Client: How does a binder grip an exposed strand edge, where backbone groups need hydrogen bonds and nearby aromatic rings need cover? My target is an Apea-like HEPN domain-containing protein from candidate-phyla bacteria.

Target: MDNILKSIENSLQNKNWYSALVLSLILPDVCAKLEGNGKSSSVRYPEWFNTYLGKKYNGFLSGNDCYSLRCAFLHEGSSNIETQKAKDVLDHFVFVANGAHCNRFSNCYFGDPKYDGKDFLQLSVNNFCQDMIEATKQWLNDRSINKNLSDMLEIHESGFSICNAIKIQ

Starting minibinder: GKEYKQKINFWAKTDEEYDEILSLLNEVLEKAKDSKKDSEEIKKTISKVEEAKKRGSGEPVEFKVKIKSKKTAKDISKAFALV

Predicted complex (target, then binder):
């Protein structure tokens, strides 16, 4: 888990915004799956988000809208969630590299049909990704939650670790 | 008349963000001086931002603005989006 979080932090530091964002959006997927409770992604993702980020994002971003964003982005490269079955209330997201975090616009006029009269949320990539990192750290420290951490994908420094275990000298 | 009823929830985290939106809204006010109604609405919006900055709470502030001019409605929305 720590290597995924470090990858997000490094991506933010190097202004690799899309890399940081995609990794951050999958954190609720990975964490909730590791709990081993058999729930579907459309259920466990929003529940995980609401548990660890619901209070901080109350009135701005629900777990269902965040899950809808994850689906739209990963499947379509889109921040438009209007047609996502799982969505709550938002229509669109706008991510900014520099700018205010969690600004919500309802029925505003911009002179752009993409946004005019829509319900959308502006998020800072840096703040959003840092919030996802902190939520994951809180989840890791929650001793009441079963976590099958050995199920995570491993990347080894060099050759396959089993060779090291049998001490081929 | 047509009237633009807009809702913005603005959540500034720093004094710089408050100062930026105040600067942009004052620019909008200058351009809207010919409309008494829209100028008063912009002044109320500016005052609400100033009070939020003074509190320093970091809490979201809701703005419900009623603007007659299409251009002014657009300028207000863009001001908040540029922050």
């Amino acid at each position: 888990m720590d290597n995924i979080l470090k990858s997000i932090e490094n991506s933010l530091q190097n202004k690799n915004w899309y890399s940081a964002l995609v990794l951050s959006l999958i954190l609720p997927d990975v964490c909730a799956k590791l709990e081993g409770n058999g729930k579907s992604s459309s259920v466990r993702y929003p529940e995980w988000f609401n548990t660890y980020l619901g209070k901080k994002y109350n009135g701005f971003l629900s777990g269902n809208d965040c899950y809808s964003l994850r689906c739209a982005f990963l499947h379509e490269g889109s921040s438009n969630i209007e047609t996502q079955k799982a969505k709550d209330v938002l229509d669109h997201f706008v991510f900014v590299a520099n700018g205010a975090h969690c600004n919500r616009f309802s029925n505003c006029y911009f002179g752009d049909p993409k946004y005019d009269g829509k319900d959308f949320l502006q998020l800072s990539v840096n703040n959003f990704c840092q919030d996802m990192i902190e939520a994951t750290k809180q989840w890791l420290n929650d001793r009441s939650i079963n976590k099958n951490l050995s199920d995570m994908l491993e990347i080894h420094e060099s050759g396959f670790s089993i060779c090291n275990a049998i001490k081929i000298q | 008349g047509k009237e633009y009823k807009q809702k913005i929830n603005f959540w500034a985290k720093t004094d710089e963000e408050y100062d930026e939106i105040l600067s942009l809204l004052n620019e909008v006010l200058e351009k809207a001086k010919d409309s008494k109604k829209d100028s008063e609405e912009i002044k109320k919006t500016i005052s609400k931002v100033e009070e939020a900055k003074k509190r320093g709470s970091g809490e979201p502030v809701e703005f419900k603005v009623k603007i007659k001019s299409k251009k002014t409605a657009k300028d207000i929305s863009k001001a908040f989006a540029l922050v």

Consultant: The binder's first strand pairs with the target's strand around R104 and S106, while its third helix covers target F105, Y109 and F110. All structures and outcomes here are computed, not measured.

Client: In the binder, I8 rests against target F105 and C108, while S77 touches F110 and hydrogen-bonds to Y109's backbone. Estimate whether I8F with S77N improves, impairs or maintains binding.

Consultant: It likely impairs it severely. No reliable bound arrangement is predicted. Both mutations add bulk, so crowding is plausible, but neither can be singled out.

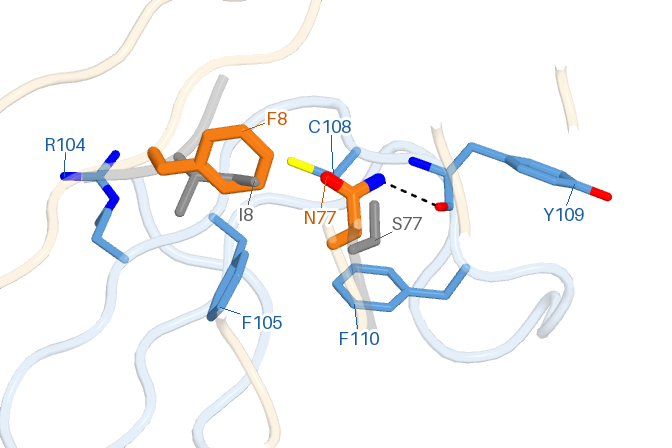
Binder mutations I8F and S77N, with old side chains gray, new ones orange, and target residues including F105, C108 and Y109 blue. The close-ups each come from a single predicted structure, whose polar contacts are dashed; only those that persist from model to model count as bonds in the text.

Client: Binder K70 touches and hydrogen-bonds to target Y109. Is predicted binding gained or reduced with K70E plus I8S?

Consultant: Reduced. E70 keeps those contacts, but S8 only grazes target R104 and F105, suggesting that lost hydrophobic packing is the cost.

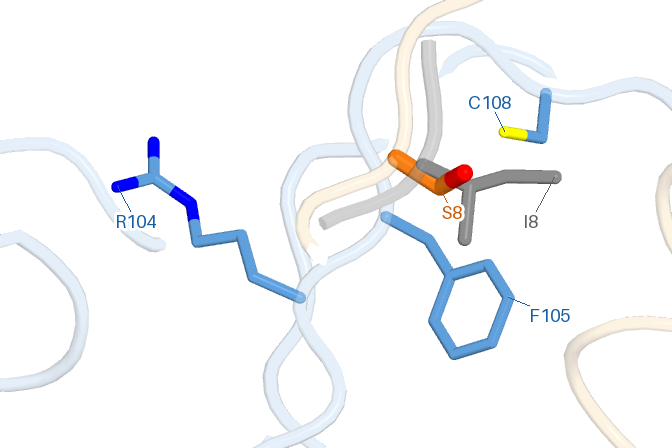
I8S beside target R104, F105 and C108.

Client: Binder Q6 lies against target C108 and hydrogen-bonds to Y109's backbone. Would Q6L with I8V hold the target more firmly than the current lead does?

Consultant: No, far less firmly, by prediction. L6 loses the hydrogen bond, and V8 no longer reaches target C108. Either loss could matter.

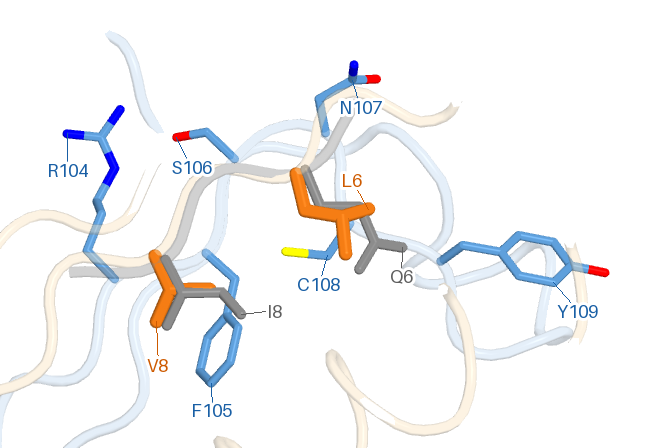
Q6L and I8V near target F105, C108 and Y109.

Client: Binder K78 leans on target F110. True or false: K78V with Q6F would boost predicted affinity.

Consultant: False; it drops. F6 touches target C108, but both it and binder S77 lack their bonds to Y109's backbone, and V78 hardly reaches F110. A ring probably cannot replace glutamine's polar amide.

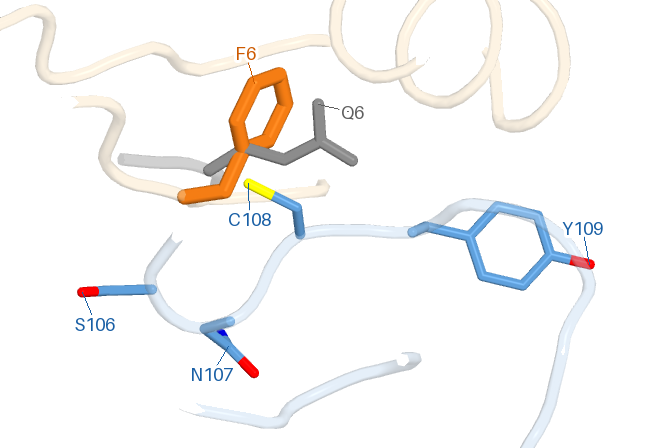
Q6F near target N107, C108 and Y109.

Client: Binder K7 and N9 pair backbones with target S106 and R104, and lie against S106 and F60, respectively. Does K7A with N9T improve or worsen binding?

Consultant: Neither; the prediction is about neutral, so the starting design stays. A7 gives up its packing and T9 still touches target F60. Both backbone pairings survive, which may explain the tolerance.

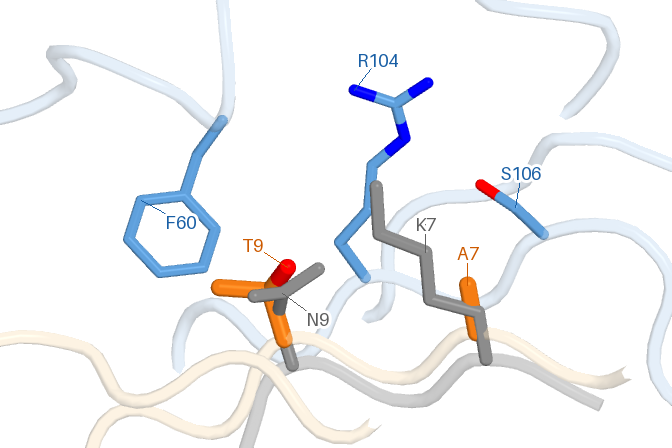
K7A and N9T with target F60, R104 and S106.

Client: Binder V83 pairs backbones with target A100, and S77 bonds to Y109. How does the S77L, V83E variant compare with the current lead?

Consultant: Its expected affinity falls far short, with no dependable placement on the target. Both rounds that enlarge S77 end this way, hinting at tight space there, though V83E may contribute.

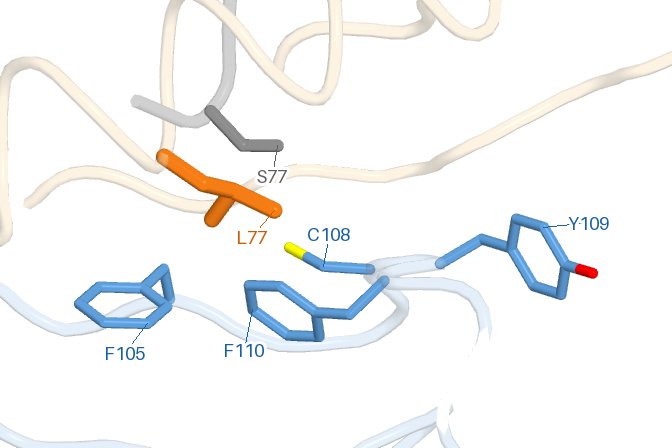
S77L among target F105, C108, Y109 and F110.

Client: Binder E17 touches target A100, and I8 meets F105 and C108. What is your estimate for I8M with E17Q?

Consultant: It is expected to maintain binding, and the lead stands. Both replacements keep those contacts, though binder K13 loses its bond to target H101's backbone. Flexible, nonpolar methionine seems a fair substitute for isoleucine.

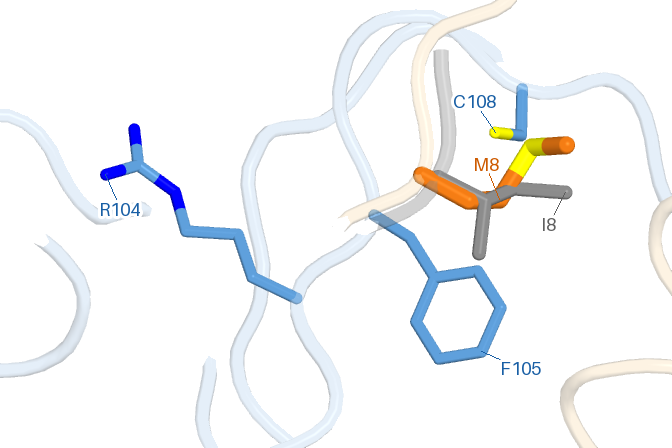
I8M beside target R104, F105 and C108.

Client: Binder F10 sits against target N103, and F80 against F105. Is binding gained or reduced with F10Y and F80L?

Consultant: Reduced, in the prediction. Both contacts persist, while binder W11's backbone loses its bond to target N103. Leucine may cover F105 less well than a ring, but this round cannot separate the mutations.

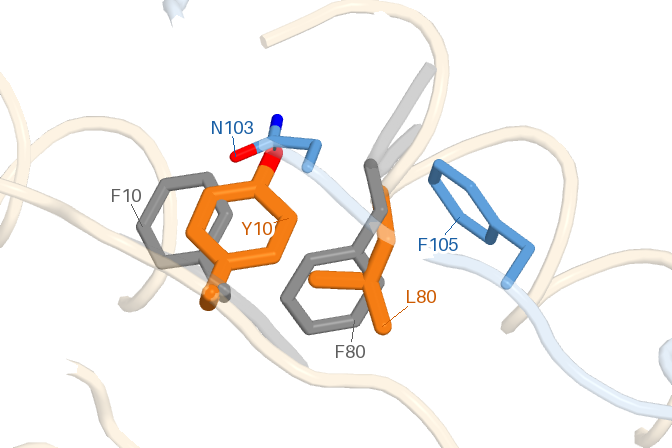
F10Y and F80L with target N103 and F105.

Client: I'm curious about Q6L with N9R, replacing the side chains that meet target Y109 and F60. Is the target held more firmly?

Consultant: No, modelled binding is much weaker. R9 adds contact with target G59, but the bonds from binder positions 6 and 13 to the backbones of Y109 and H101 disappear. Every replacement of Q6 accompanies a decline, which points to its hydrogen bond.

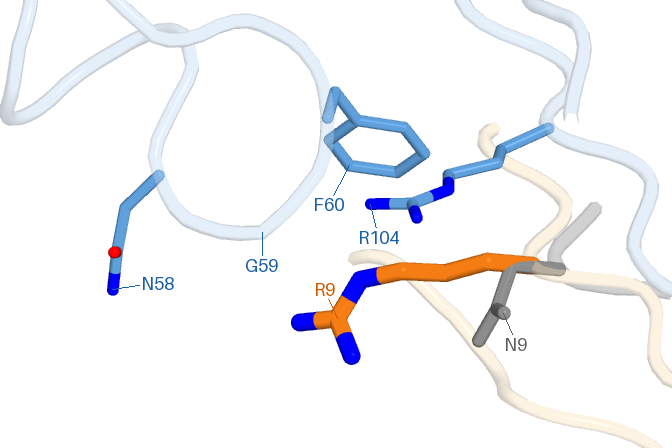
N9R near target G59, F60 and R104.

Client: Binder W11 covers target F60 and C102, and its backbone bonds to N103. True or false: W11E with S77A would boost affinity.

Consultant: False; predicted affinity goes down. E11 only brushes the target, and A77 still touches F110 but loses the bond to Y109. Binder K13 loses its bond to target H101, while F80's backbone gains one to N103. A charged side chain probably covers F60 poorly.

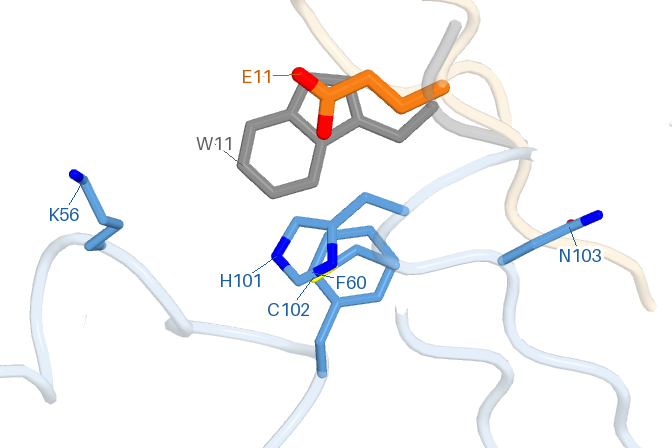
W11E near target F60, H101 and C102.

Client: Binder N9 meets target F60 and R104, while E20, in the first helix, has no steady contact. Does N9L with E20K improve or worsen binding?

Consultant: It improves predicted binding, and this becomes the current lead. L9 keeps the backbone pairing and covers target G59 as well as F60. A nonpolar side chain plausibly suits that patch, although K20 could contribute indirectly.

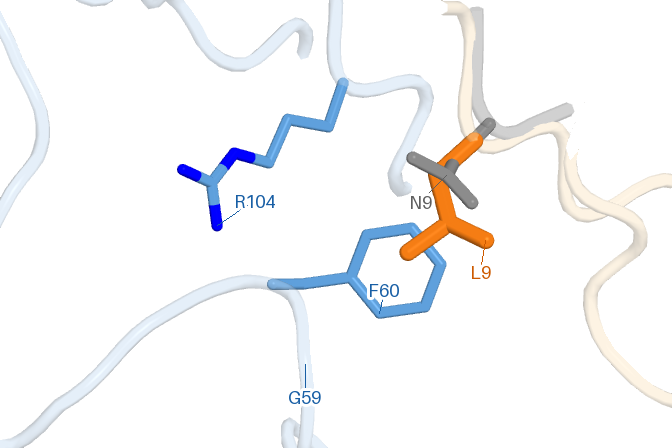
N9L beside target G59, F60 and R104.

Client: On that lead, binder I8 touches target F105 and C108, and F10 touches N103. How does the I8V, F10Y variant compare?

Consultant: It closely matches the lead's computed affinity, and neither mutation is kept. V8 retains target F105 but loses C108, Y10 retains N103, and binder E17 leaves A100. This tolerance suggests that Q6L and F80L are the costlier partners in the earlier pairs.

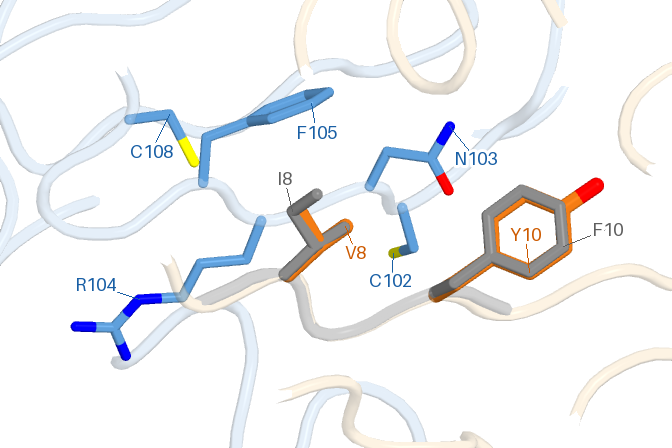
I8V and F10Y near target N103, F105 and C108.

Client: Binder W11 lies over target F60 and C102, while S57, in a binder loop, makes no lasting contact. Estimate the effect of W11Q with S57P.

Consultant: They likely improve binding, by prediction, and both join the current lead. Q11 still touches target F60 and now pairs backbones with C102, replacing the N103 bond. Binder K13 rests against target H101, trading its bond there for bonds to G99's backbone and N127, while E17 leaves A100. Neutral glutamine may permit this network where glutamate does not, though proline could also help by stiffening its loop.

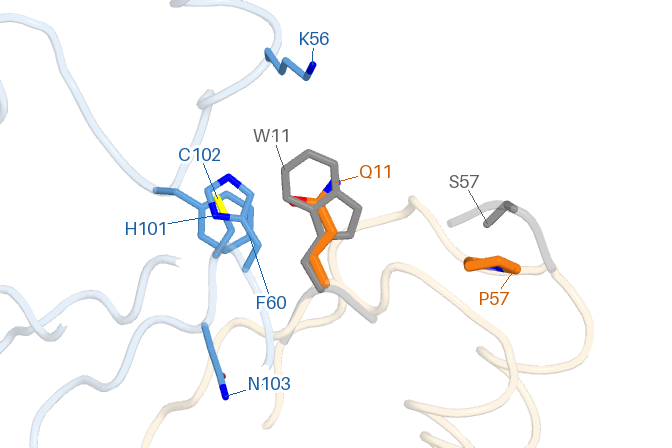
W11Q and S57P, shown with target F60, H101, C102 and N103.

Client: Binder K78 now only skims target F110, while F80 covers F105 and bonds through its backbone to N103. Is binding gained or reduced with K78R and F80Q?

Consultant: Modelled binding is reduced. R78 remains marginal. Q80 keeps its contacts and adds packing and a hydrogen bond with target N103, and binder E17 regains A100, but K13 loses its bonds to G99 and N127. Both replacements of F80 accompany declines, suggesting that target F105 prefers an aromatic partner.

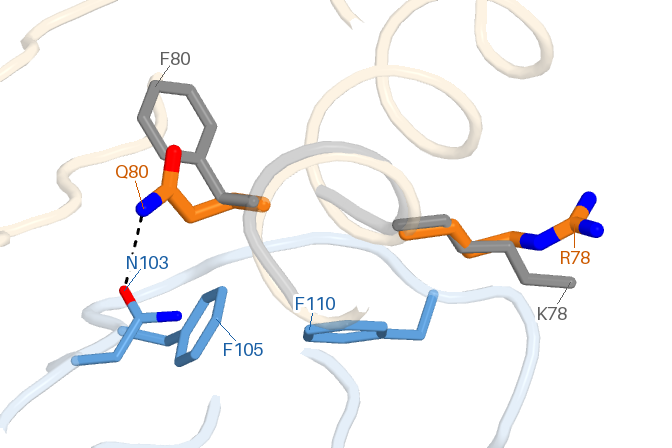
F80Q and K78R near target N103, F105 and F110.

Client: Binder K74 lies along target Y109 and F110, and S77 bonds to Y109's backbone. Would K74Q with S77A hold the target more firmly?

Consultant: No, about as firmly in the prediction, so the lead stays. A77 loses that bond, but Q74 keeps its packing and adds a bond to target F110's backbone, and binder A81 gains contact with F105. These changes may offset each other, or smallness at 77 may matter more than the hydroxyl.

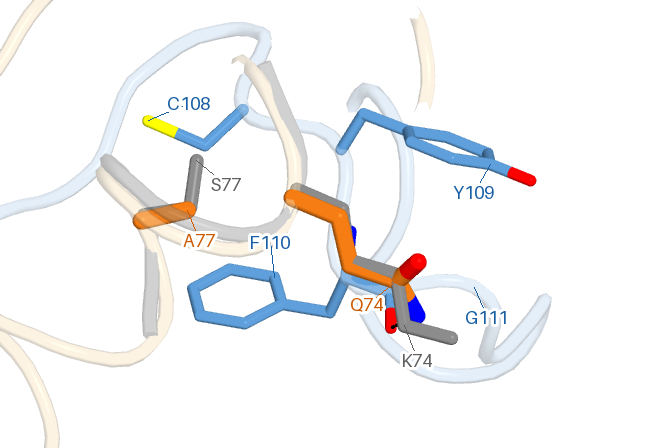
S77A and K74Q beside target Y109 and F110.

Client: Which design comes out best overall?

Consultant: The one carrying N9L, W11Q, E20K and S57P. It is predicted to bind better than the start, with a confidently modelled interface.

Final minibinder: GKEYKQKILFQAKTDEEYDKILSLLNEVLEKAKDSKKDSEEIKKTISKVEEAKKRGPGEPVEFKVKIKSKKTAKDISKAFALV

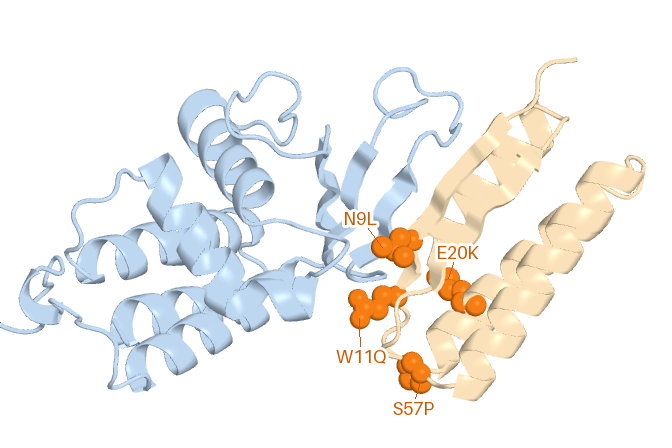
The final complex, with the target pale blue, the binder pale orange, and side chains that differ from the start as orange spheres.

Client: What does this target want from a binder?

Consultant: The predictions favor a strand whose positions 7, 9 and 11 pair backbones with target S106, R104 and C102. Along it, they favor glutamine at 6 to bond with target Y109, a medium-sized nonpolar side chain at 8 against F105, and leucine at 9 and glutamine at 11 over F60, with binder K13 reaching G99 and N127. The evidence for L9 and Q11 is shared with their partner mutations, E20K and S57P.

In the binder's third helix, they favor long side chains at 70 and 74 along target Y109, a small residue at 77, and phenylalanine at 80 against F105. Allowing for mutations always coming in pairs, they argue against nonpolar replacements at 6, serine or a bulky ring at 8, glutamate at 11, extra bulk at 77, and losing the ring at 80.